# Design review: a minibinder for a DUF1797 family protein

Target, a DUF1797 family protein or one domain of it: MSNNLNTLINKLQKALKVKGKVYCINRSQFYSDKHDCICTKYTVFTTYIDADGEKQKDSYYFDKALDVVQFLADLLRDDSS

Starting binder, 91 residues: MKKFKKKELKKLEKKLKKYKEPVIKTFIIEGKKRKLKIYQSLEDEDKFIIIIEDLETGSLMIIEAYLPGVSPEEFNPEEYISDEITNFLKN

Structure prediction before any mutation:
């Protein structure tokens, strides 16, 4: 189940790369003592140089792989207009 | 005190067989010295597994990352690991 979503995320990311939009993704897993379980967090981010010449990082945070899929798909859809 | 389960670590070890030998570096992240093992996929040079070990406690964080155009030798945790995730390392 998660492998299918990770495959889709990878395909969407590569489609964005073909259109010149390069995004980095972290899928981070760690043990939470508070919740006594493995927690998973997703981050989608990109870096660029702003008008002042300073390096900037746009970051977007998600708890679920499906939200990452929706985010990337929306980016692809918006670019096609 | 609890860590990843043995079954989960075995899955990771099996997956890492499809990855290059890691680049191992030590960084100060959120005020603590941490050892990073940075694995680049043999099948997709943009895919990485990053294992972060807190050298004081032995606690692990495992990051599966997609980092186009990044060399493991030039890895910069400030750039390629999110601030939200590094803030969790404070615990």
């Amino acid at each position: 189940m998660s492998n299918n979503l990770n495959t889709l995320i990878n395909k969407l990311q590569k489609a964005l790369k073909v259109k010149g939009k390069v995004y980095c993704i972290n899928r981070s897993q760690f043990y939470s003592d508070k919740h006594d379980c493995i927690c998973t967090k997703y981050t989608v981010f990109t870096t660029y140089i702003d008008a002042d010449g300073e390096k900037q990082k746009d970051s977007y945070y998600f708890d679920k792989a499906l939200d990452v899929v929706q985010f990337l798909a929306d980016l692809l859809r918006d670019d096609s207009s | 005190m609890k860590k990843f389960k043995k079954k989960e670590l075995k899955k990771l070890e099996k997956k890492l067989k499809k990855y290059k030998e890691p680049v191992i570096k030590t960084f100060i992240i959120e005020g603590k010295k941490r050892k990073l093992k940075i694995y680049q996929s043999l099948e997709d040079e943009d895919k990485f597994i990053i294992i972060i070990e807190d050298l004081e406690t032995g606690s692990l964080m495992i990051i599966e990352a997609y980092l186009p155009g990044v060399s493991p030798e030039e890895f910069n945790p400030e750039e390629y690991i999110s601030d939200e995730i590094t803030n969790f390392l404070k615990n």

The site centers on an exposed edge of the target's β-sheet. Binder strand 4 pairs with it through backbone hydrogen bonds to target Ile25, Arg27 and Gln29. Binder helix 2 lies across the sheet's face, near target Asn26, Phe30, Thr43 and Tyr61, while a binder loop reaches Lys14 and Lys17 on a target helix.

All structures and effects on binding are computed, not measured. Each trial makes one or more swaps in the incumbent, the best binder so far, and is judged against it.

## Strand 4 and its surroundings

Trial 1 is Leu60Trp/Met61Leu/Phe88Lys. Binder Met61 and Phe88 both rest against target Phe30, while Leu60 only grazes that region. The variant ranks worse. Leu61 and Lys88 still reach Phe30, but Trp60 finds no lasting partner and the binder's N-terminus loses contacts. Poorer cover for the Phe30 ring is one possible cause.

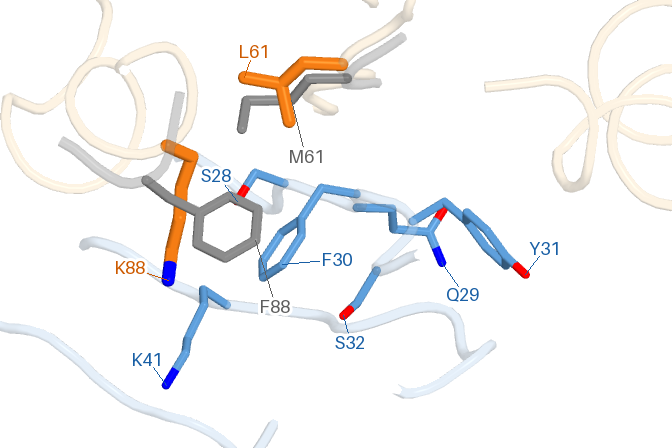
Phe88Lys and Met61Leu near target Phe30 and Lys41, with old side chains gray, new ones orange and target residues blue. Throughout, dashed lines are the polar contacts of just the one model drawn; only those that persist from model to model count as bonds in the text.

Trial 2, Lys3Val/Met61Phe/Ile63Leu, replaces a lysine that brushes target Tyr31, the methionine on Phe30 and an isoleucine lying over Asn26 and Ser28. It is predicted to diminish binding. Phe61 leaves target Phe30, Leu63 keeps only Asn26, and N-terminal contacts slip again. The strand may fit less snugly, though no single swap can be blamed.

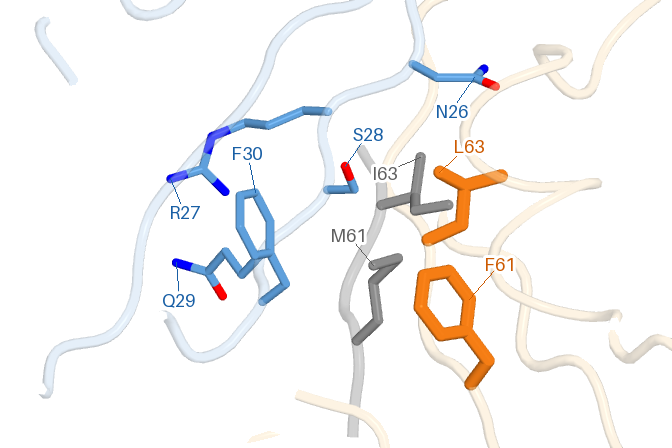
Ile63Leu and Met61Phe beside target Asn26, Ser28 and Phe30.

Trial 3 makes Ala65Leu/Tyr66Trp/Glu79Met. Binder Ala65 skims target Ile25 and Asn26, Tyr66 pairs with Ile25 and leans on Gln13, and Glu79 forms a salt bridge with Lys55. The ranking holds level. Leu65 packs against target Asn26 and Phe45, and Trp66 adds packing on Ile25, but the Lys55 bridge goes. Gains and losses may cancel.

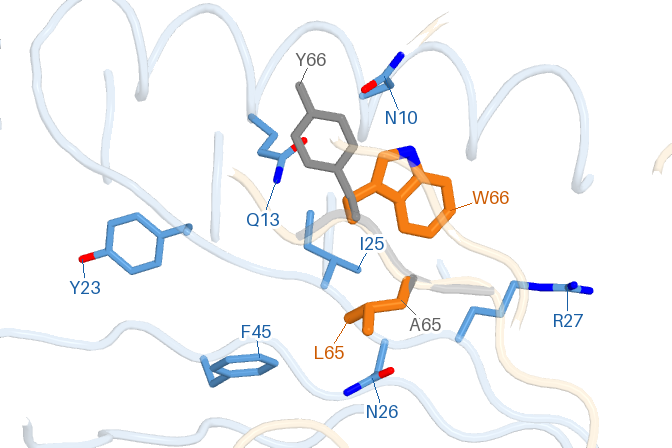
Tyr66Trp and Ala65Leu among target Gln13, Ile25, Asn26 and Phe45.

In trial 4, Ile62Thr/Leu67Pro/Pro68Tyr, the old isoleucine pairs with target Gln29, the leucine touches Cys24, and the proline touches Val22 and Cys24. This design underperforms in silico. Thr62 keeps the pairing and Tyr68 reaches the target helix, but Pro67 scarcely meets Cys24, and binder Asp46 loses its bridge to target Lys17. Moving the proline may distort the loop.

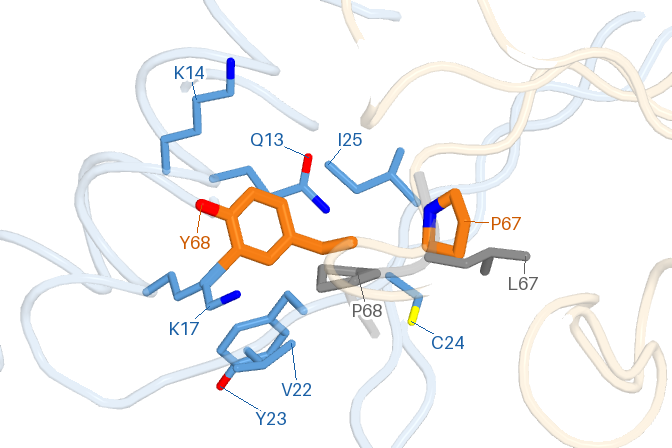
Pro68Tyr and Leu67Pro near target Gln13, Lys17, Val22 and Cys24.

## The periphery and helix 2

Trial 5, Glu30Gln, neutralizes a binder loop residue with no steady target contact. Predicted binding is essentially unchanged. The glutamine finds no partner either, so this charge appears to matter little.

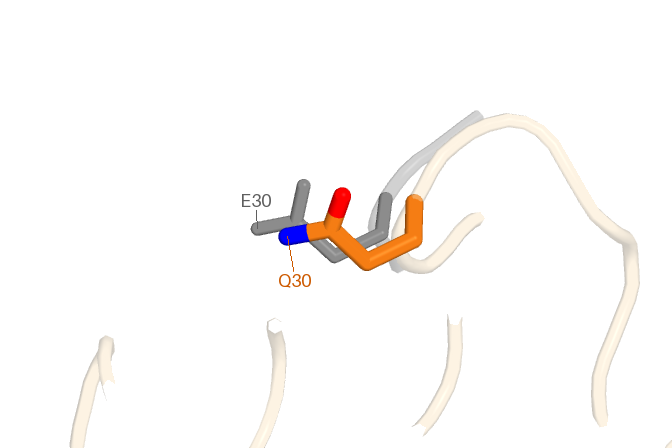
Glu30Gln, with no target residue near enough to draw.

Trial 6 is Glu84Val, at a helix 2 glutamate that lies against target Tyr61. It ranks better and becomes the incumbent. Val84 packs on target Asn26, and the helix's contacts shift: binder Ser82 lets go, Tyr80 meets target Phe45, and Asp83 gains a salt bridge to Lys57 and a hydrogen bond to Ser59. A shorter side chain probably lets the helix settle more favorably on the sheet.

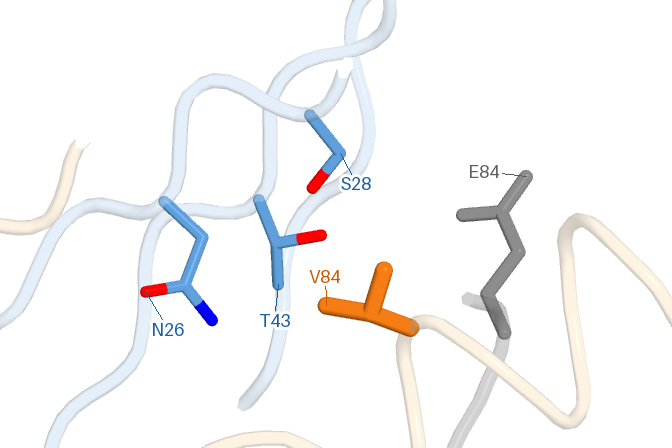
Glu84Val by target Asn26, Ser28 and Thr43, with the old binder laid onto the new pose.

Trial 7, Asn87Ile, replaces an asparagine that now packs and hydrogen-bonds with target Tyr61. The two designs rank about equally. Ile87 keeps the packing, and its nonpolar surface may make up for the missing hydrogen bond.

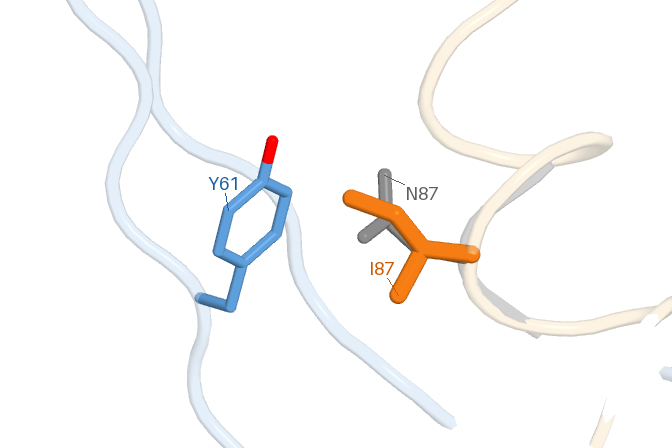
Asn87Ile against target Tyr61.

Trial 8 tries Tyr80Ala/Ile81Leu/Leu89Lys. Binder Tyr80 packs on target Phe45 and makes a backbone hydrogen bond to Asn26, Ile81 grazes Asn26, and Leu89 touches Phe30. There is no clear change in silico. Ala80 and Leu81 make only glancing contact and Lys89 none that lasts. New contacts from binder residues 82, 83 and 91 may compensate.

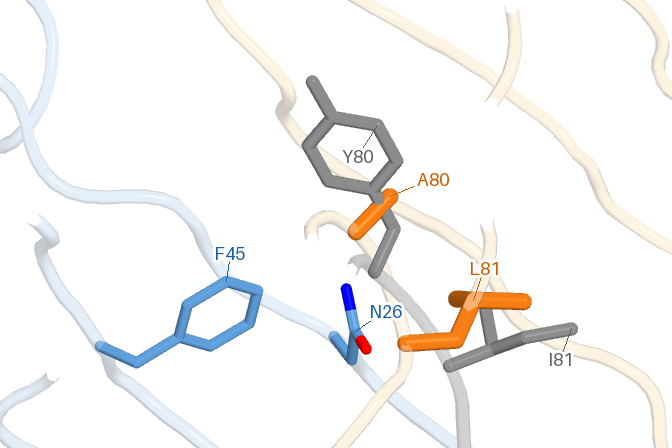
Tyr80Ala and Ile81Leu near target Asn26 and Phe45.

## The sheet edge and its flanking charges

Trial 9 is Phe4Tyr/Ile62Leu/Ile63Asn. Binder Phe4 touches target Gln29 and Ile38, Ile62 pairs with Gln29, and Ile63 covers Asn26 and Ser28. The result is a near tie. Tyr4 hydrogen-bonds to the target's Gln29 backbone, Leu62 preserves the pairing, and Asn63 hydrogen-bonds to both Asn26 and Ser28. This polar patch seems to accept a polar residue of about isoleucine's size.

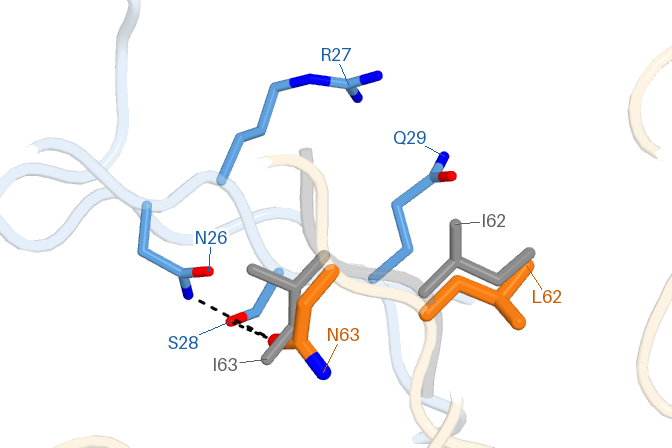
Ile63Asn and Ile62Leu along target Asn26 to Gln29.

Trial 10 combines Lys2Met/Ala65Trp/Asp83Asn. Binder Lys2 packs on target Tyr31 and bridges to Asp33, Ala65 skims the sheet edge, and Asp83 engages Lys57 and Ser59. Predicted binding falls sharply. Both salt bridges and the Ser59 bond disappear, while Trp65 lands on target Asn26, which binder Tyr80 and Val84 release. Lost charge pairing, crowding or both could be responsible.

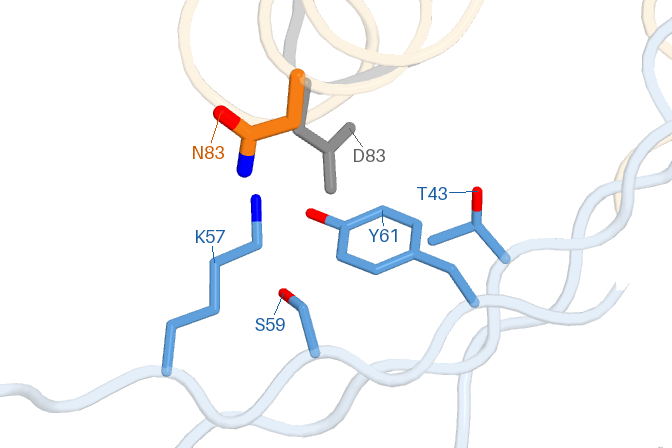
Asp83Asn near target Lys57, Ser59 and Tyr61.

Trial 11, Lys90Glu, reverses a charge at the end of helix 2, where the lysine has no steady partner. The ranking hardly moves. Glu90 bridges to target Lys34, but such a peripheral pair probably gains little over contact with water.

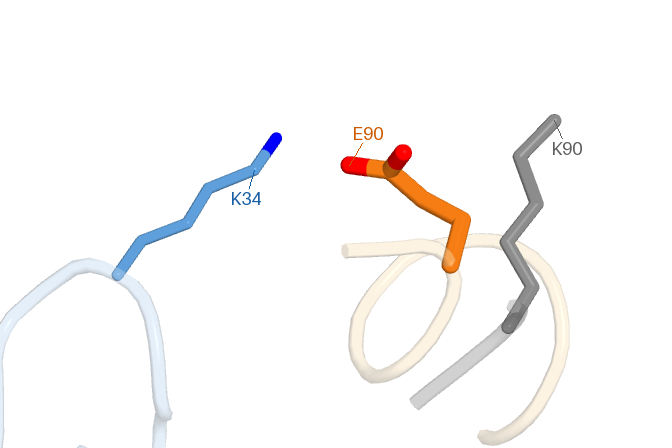
Lys90Glu and target Lys34.

Trial 12 is Phe88Tyr, on a ring that touches target Phe30, Lys41 and Tyr61. It performs much like the incumbent in silico. Tyr88 keeps the first two contacts and hydrogen-bonds to the backbone of target Tyr42, while binder Asn87 loses its bond to Tyr61. The trade looks even.

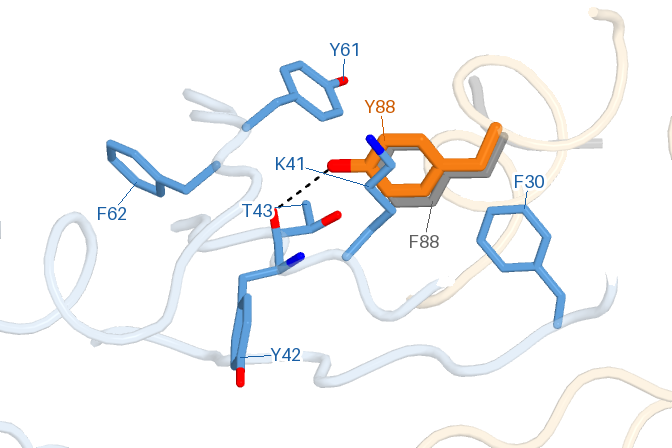
Phe88Tyr among target Phe30, Lys41, Tyr42 and Tyr61.

Trial 13, Tyr19Phe/Ile52Val/Asn87Leu, changes two residues away from the interface and the asparagine bonded to target Tyr61. It ranks neither better nor worse. Phe19 and Val52 stay out of contact, and Leu87 packs on Tyr61 as isoleucine does, again suggesting that the hydrogen bond is replaceable.

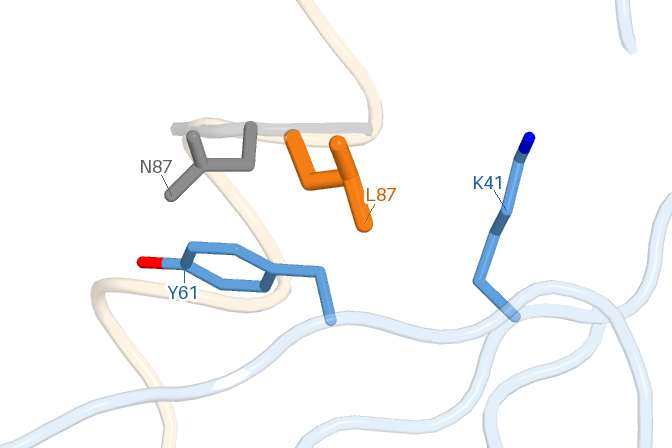
Asn87Leu near target Lys41 and Tyr61.

Trial 14 makes Asp44Asn, at the loop aspartate that bridges to target Lys14. The swap is predicted to diminish binding. Asn44 holds no steady contact. Since its shape is nearly that of aspartate, the likely cost is the loss of negative charge beside the target helix's lysines.

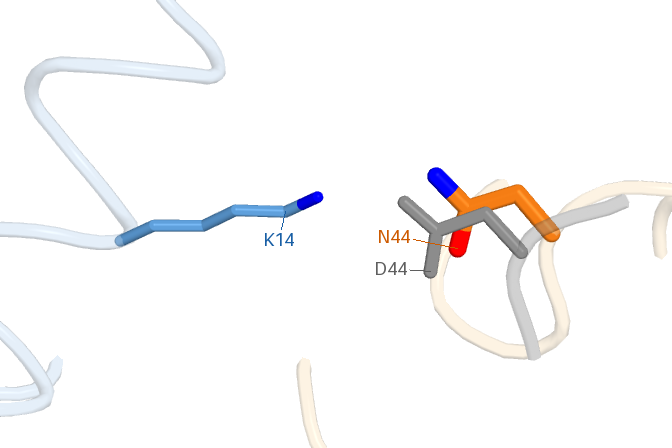
Asp44Asn and target Lys14.

## Around target Asn26 and the target helix

Trial 15 is Phe48His/Val84Asp/Asn87Ile. Binder Phe48 has no steady target contact, Val84 rests on target Asn26, and Asn87 bonds to Tyr61. The variant outperforms the incumbent in silico and replaces it. Asp84 hydrogen-bonds to target Asn26, Ser28 and Thr43, Ile87 spans Phe30, Lys41 and Tyr61, and His48 stays off the interface. A short carboxylate suits that cluster of hydrogen-bond donors. Asn87Ile alone is neutral, so Asp84 is a plausible contributor, but no trial isolates it.

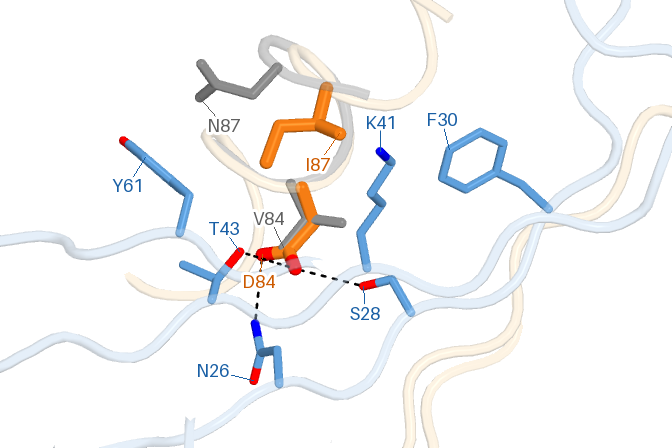
Val84Asp and Asn87Ile over target Asn26, Ser28, Phe30, Thr43 and Tyr61.

Trial 16, Ile63Tyr, alters the strand residue covering target Asn26 and Ser28. It ranks far worse. Tyr63 touches the same pair, but binder Asp84 no longer packs on Asn26, and Asp83 loses target Ser59 and Tyr61. The large ring probably crowds helix 2 out of position, which the smaller asparagine of trial 9 would be less likely to do.

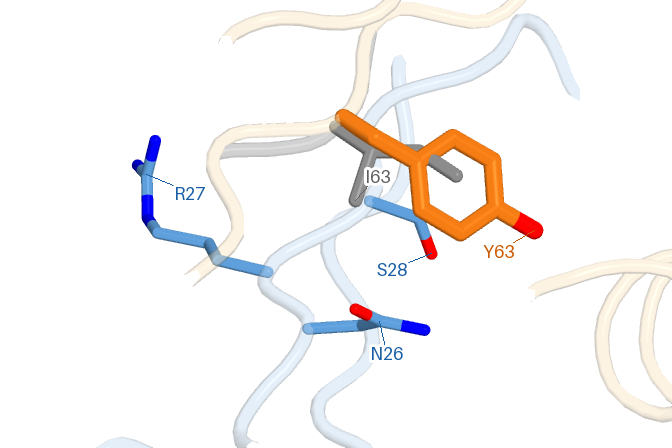
Ile63Tyr above target Asn26, Arg27 and Ser28.

In trial 17, Leu60Phe/Glu64Lys/Leu67Trp, binder Leu60 grazes the target's Gln29 to Tyr31 stretch, Glu64 pairs with Arg27 by backbone and salt bridge, and Leu67 touches Cys24. Predicted binding stays about the same. Phe60 remains marginal, and Lys64 keeps the backbone pairing despite facing a like charge. Trp67 adds packing and a hydrogen bond with target Asn26, perhaps offsetting the repulsion.

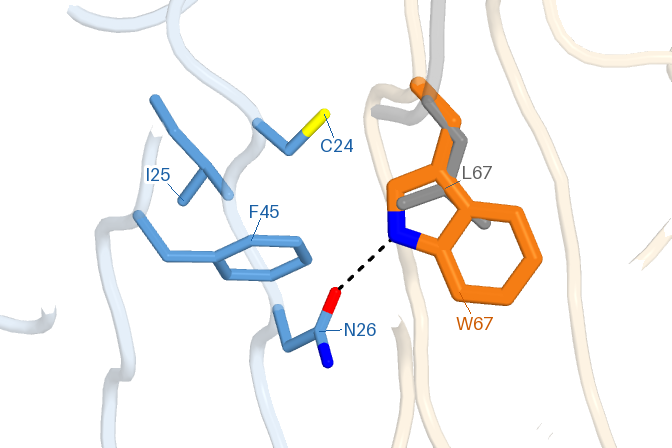
Leu67Trp near target Cys24, Asn26 and Phe45.

Trial 18, Lys47Pro, replaces a strand 3 lysine that just reaches target Asn10. It ranks on a par with the incumbent. Pro47 makes no steady contact, and binder Asp44 and Asp46 lose their bridges to target Lys14 and Lys17. The contacts do not readily explain this tolerance given trial 14, although here both negative charges remain.

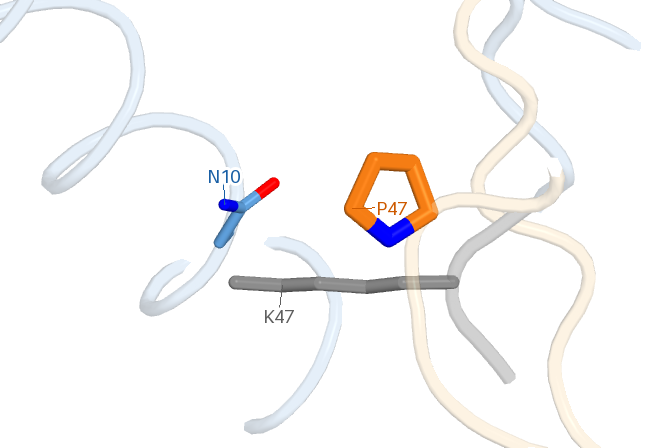
Lys47Pro near target Asn10.

Trial 19 is Lys47Leu/Leu60Ser/Leu67Trp, covering the light contacts of binder Lys47 and Leu60 and the packing of Leu67 on target Cys24. No appreciable change in binding is predicted. Leu47 is out of contact, Ser60 remains marginal, and Trp67 again bonds to target Asn26. With Glu64 intact and still no gain, that extra contact seems worth little.

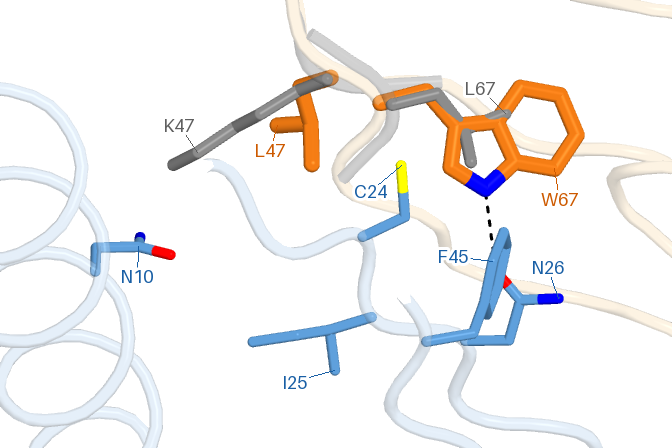
Leu67Trp and Lys47Leu with target Asn10, Cys24, Asn26 and Phe45.

## The resulting complex

The best design overall comes from trial 15: MKKFKKKELKKLEKKLKKYKEPVIKTFIIEGKKRKLKIYQSLEDEDKHIIIIEDLETGSLMIIEAYLPGVSPEEFNPEEYISDDITIFLKN

It carries Phe48His/Glu84Asp/Asn87Ile relative to the start, with position 84 passing through valine. It ranks far better than the starting binder, and its interface is predicted with confidence.

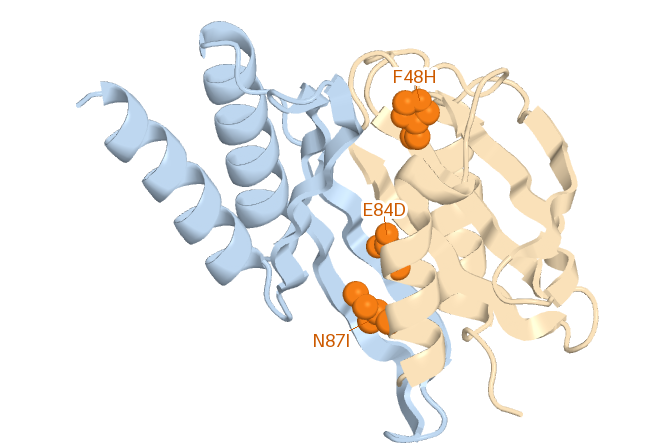
The whole final complex, with the target pale blue, the binder pale orange and side chains that differ from the start as orange spheres.

## What the target wants

The predictions favor a strand paired with target Ile25, Arg27 and Gln29 through the backbones of binder residues 66, 64 and 62, with a helix seated closely on the sheet beside it. Position 84 does best with a short side chain: valine improves on glutamate, and the top design uses aspartate to engage target Asn26, Ser28 and Thr43. Position 63 should stay compact, as isoleucine or perhaps asparagine.

Around target Phe30, the favored design has nonpolar cover from binder Met61, Ile87 and Phe88, with tyrosine tolerated at 88. Acidic residues belong opposite the target's lysines, most clearly binder Asp44 near Lys14 and, less certainly, Asp83 near Lys57.

The predictions argue against tyrosine at 63 and against neutralizing Asp44. Tryptophan at 65, replacing Met61 and moving the proline from 68 to 67 are also suspect, though each is tested only alongside other swaps. Added contacts at the rim, such as those from binder Trp67 or Glu90, bring no predicted gain.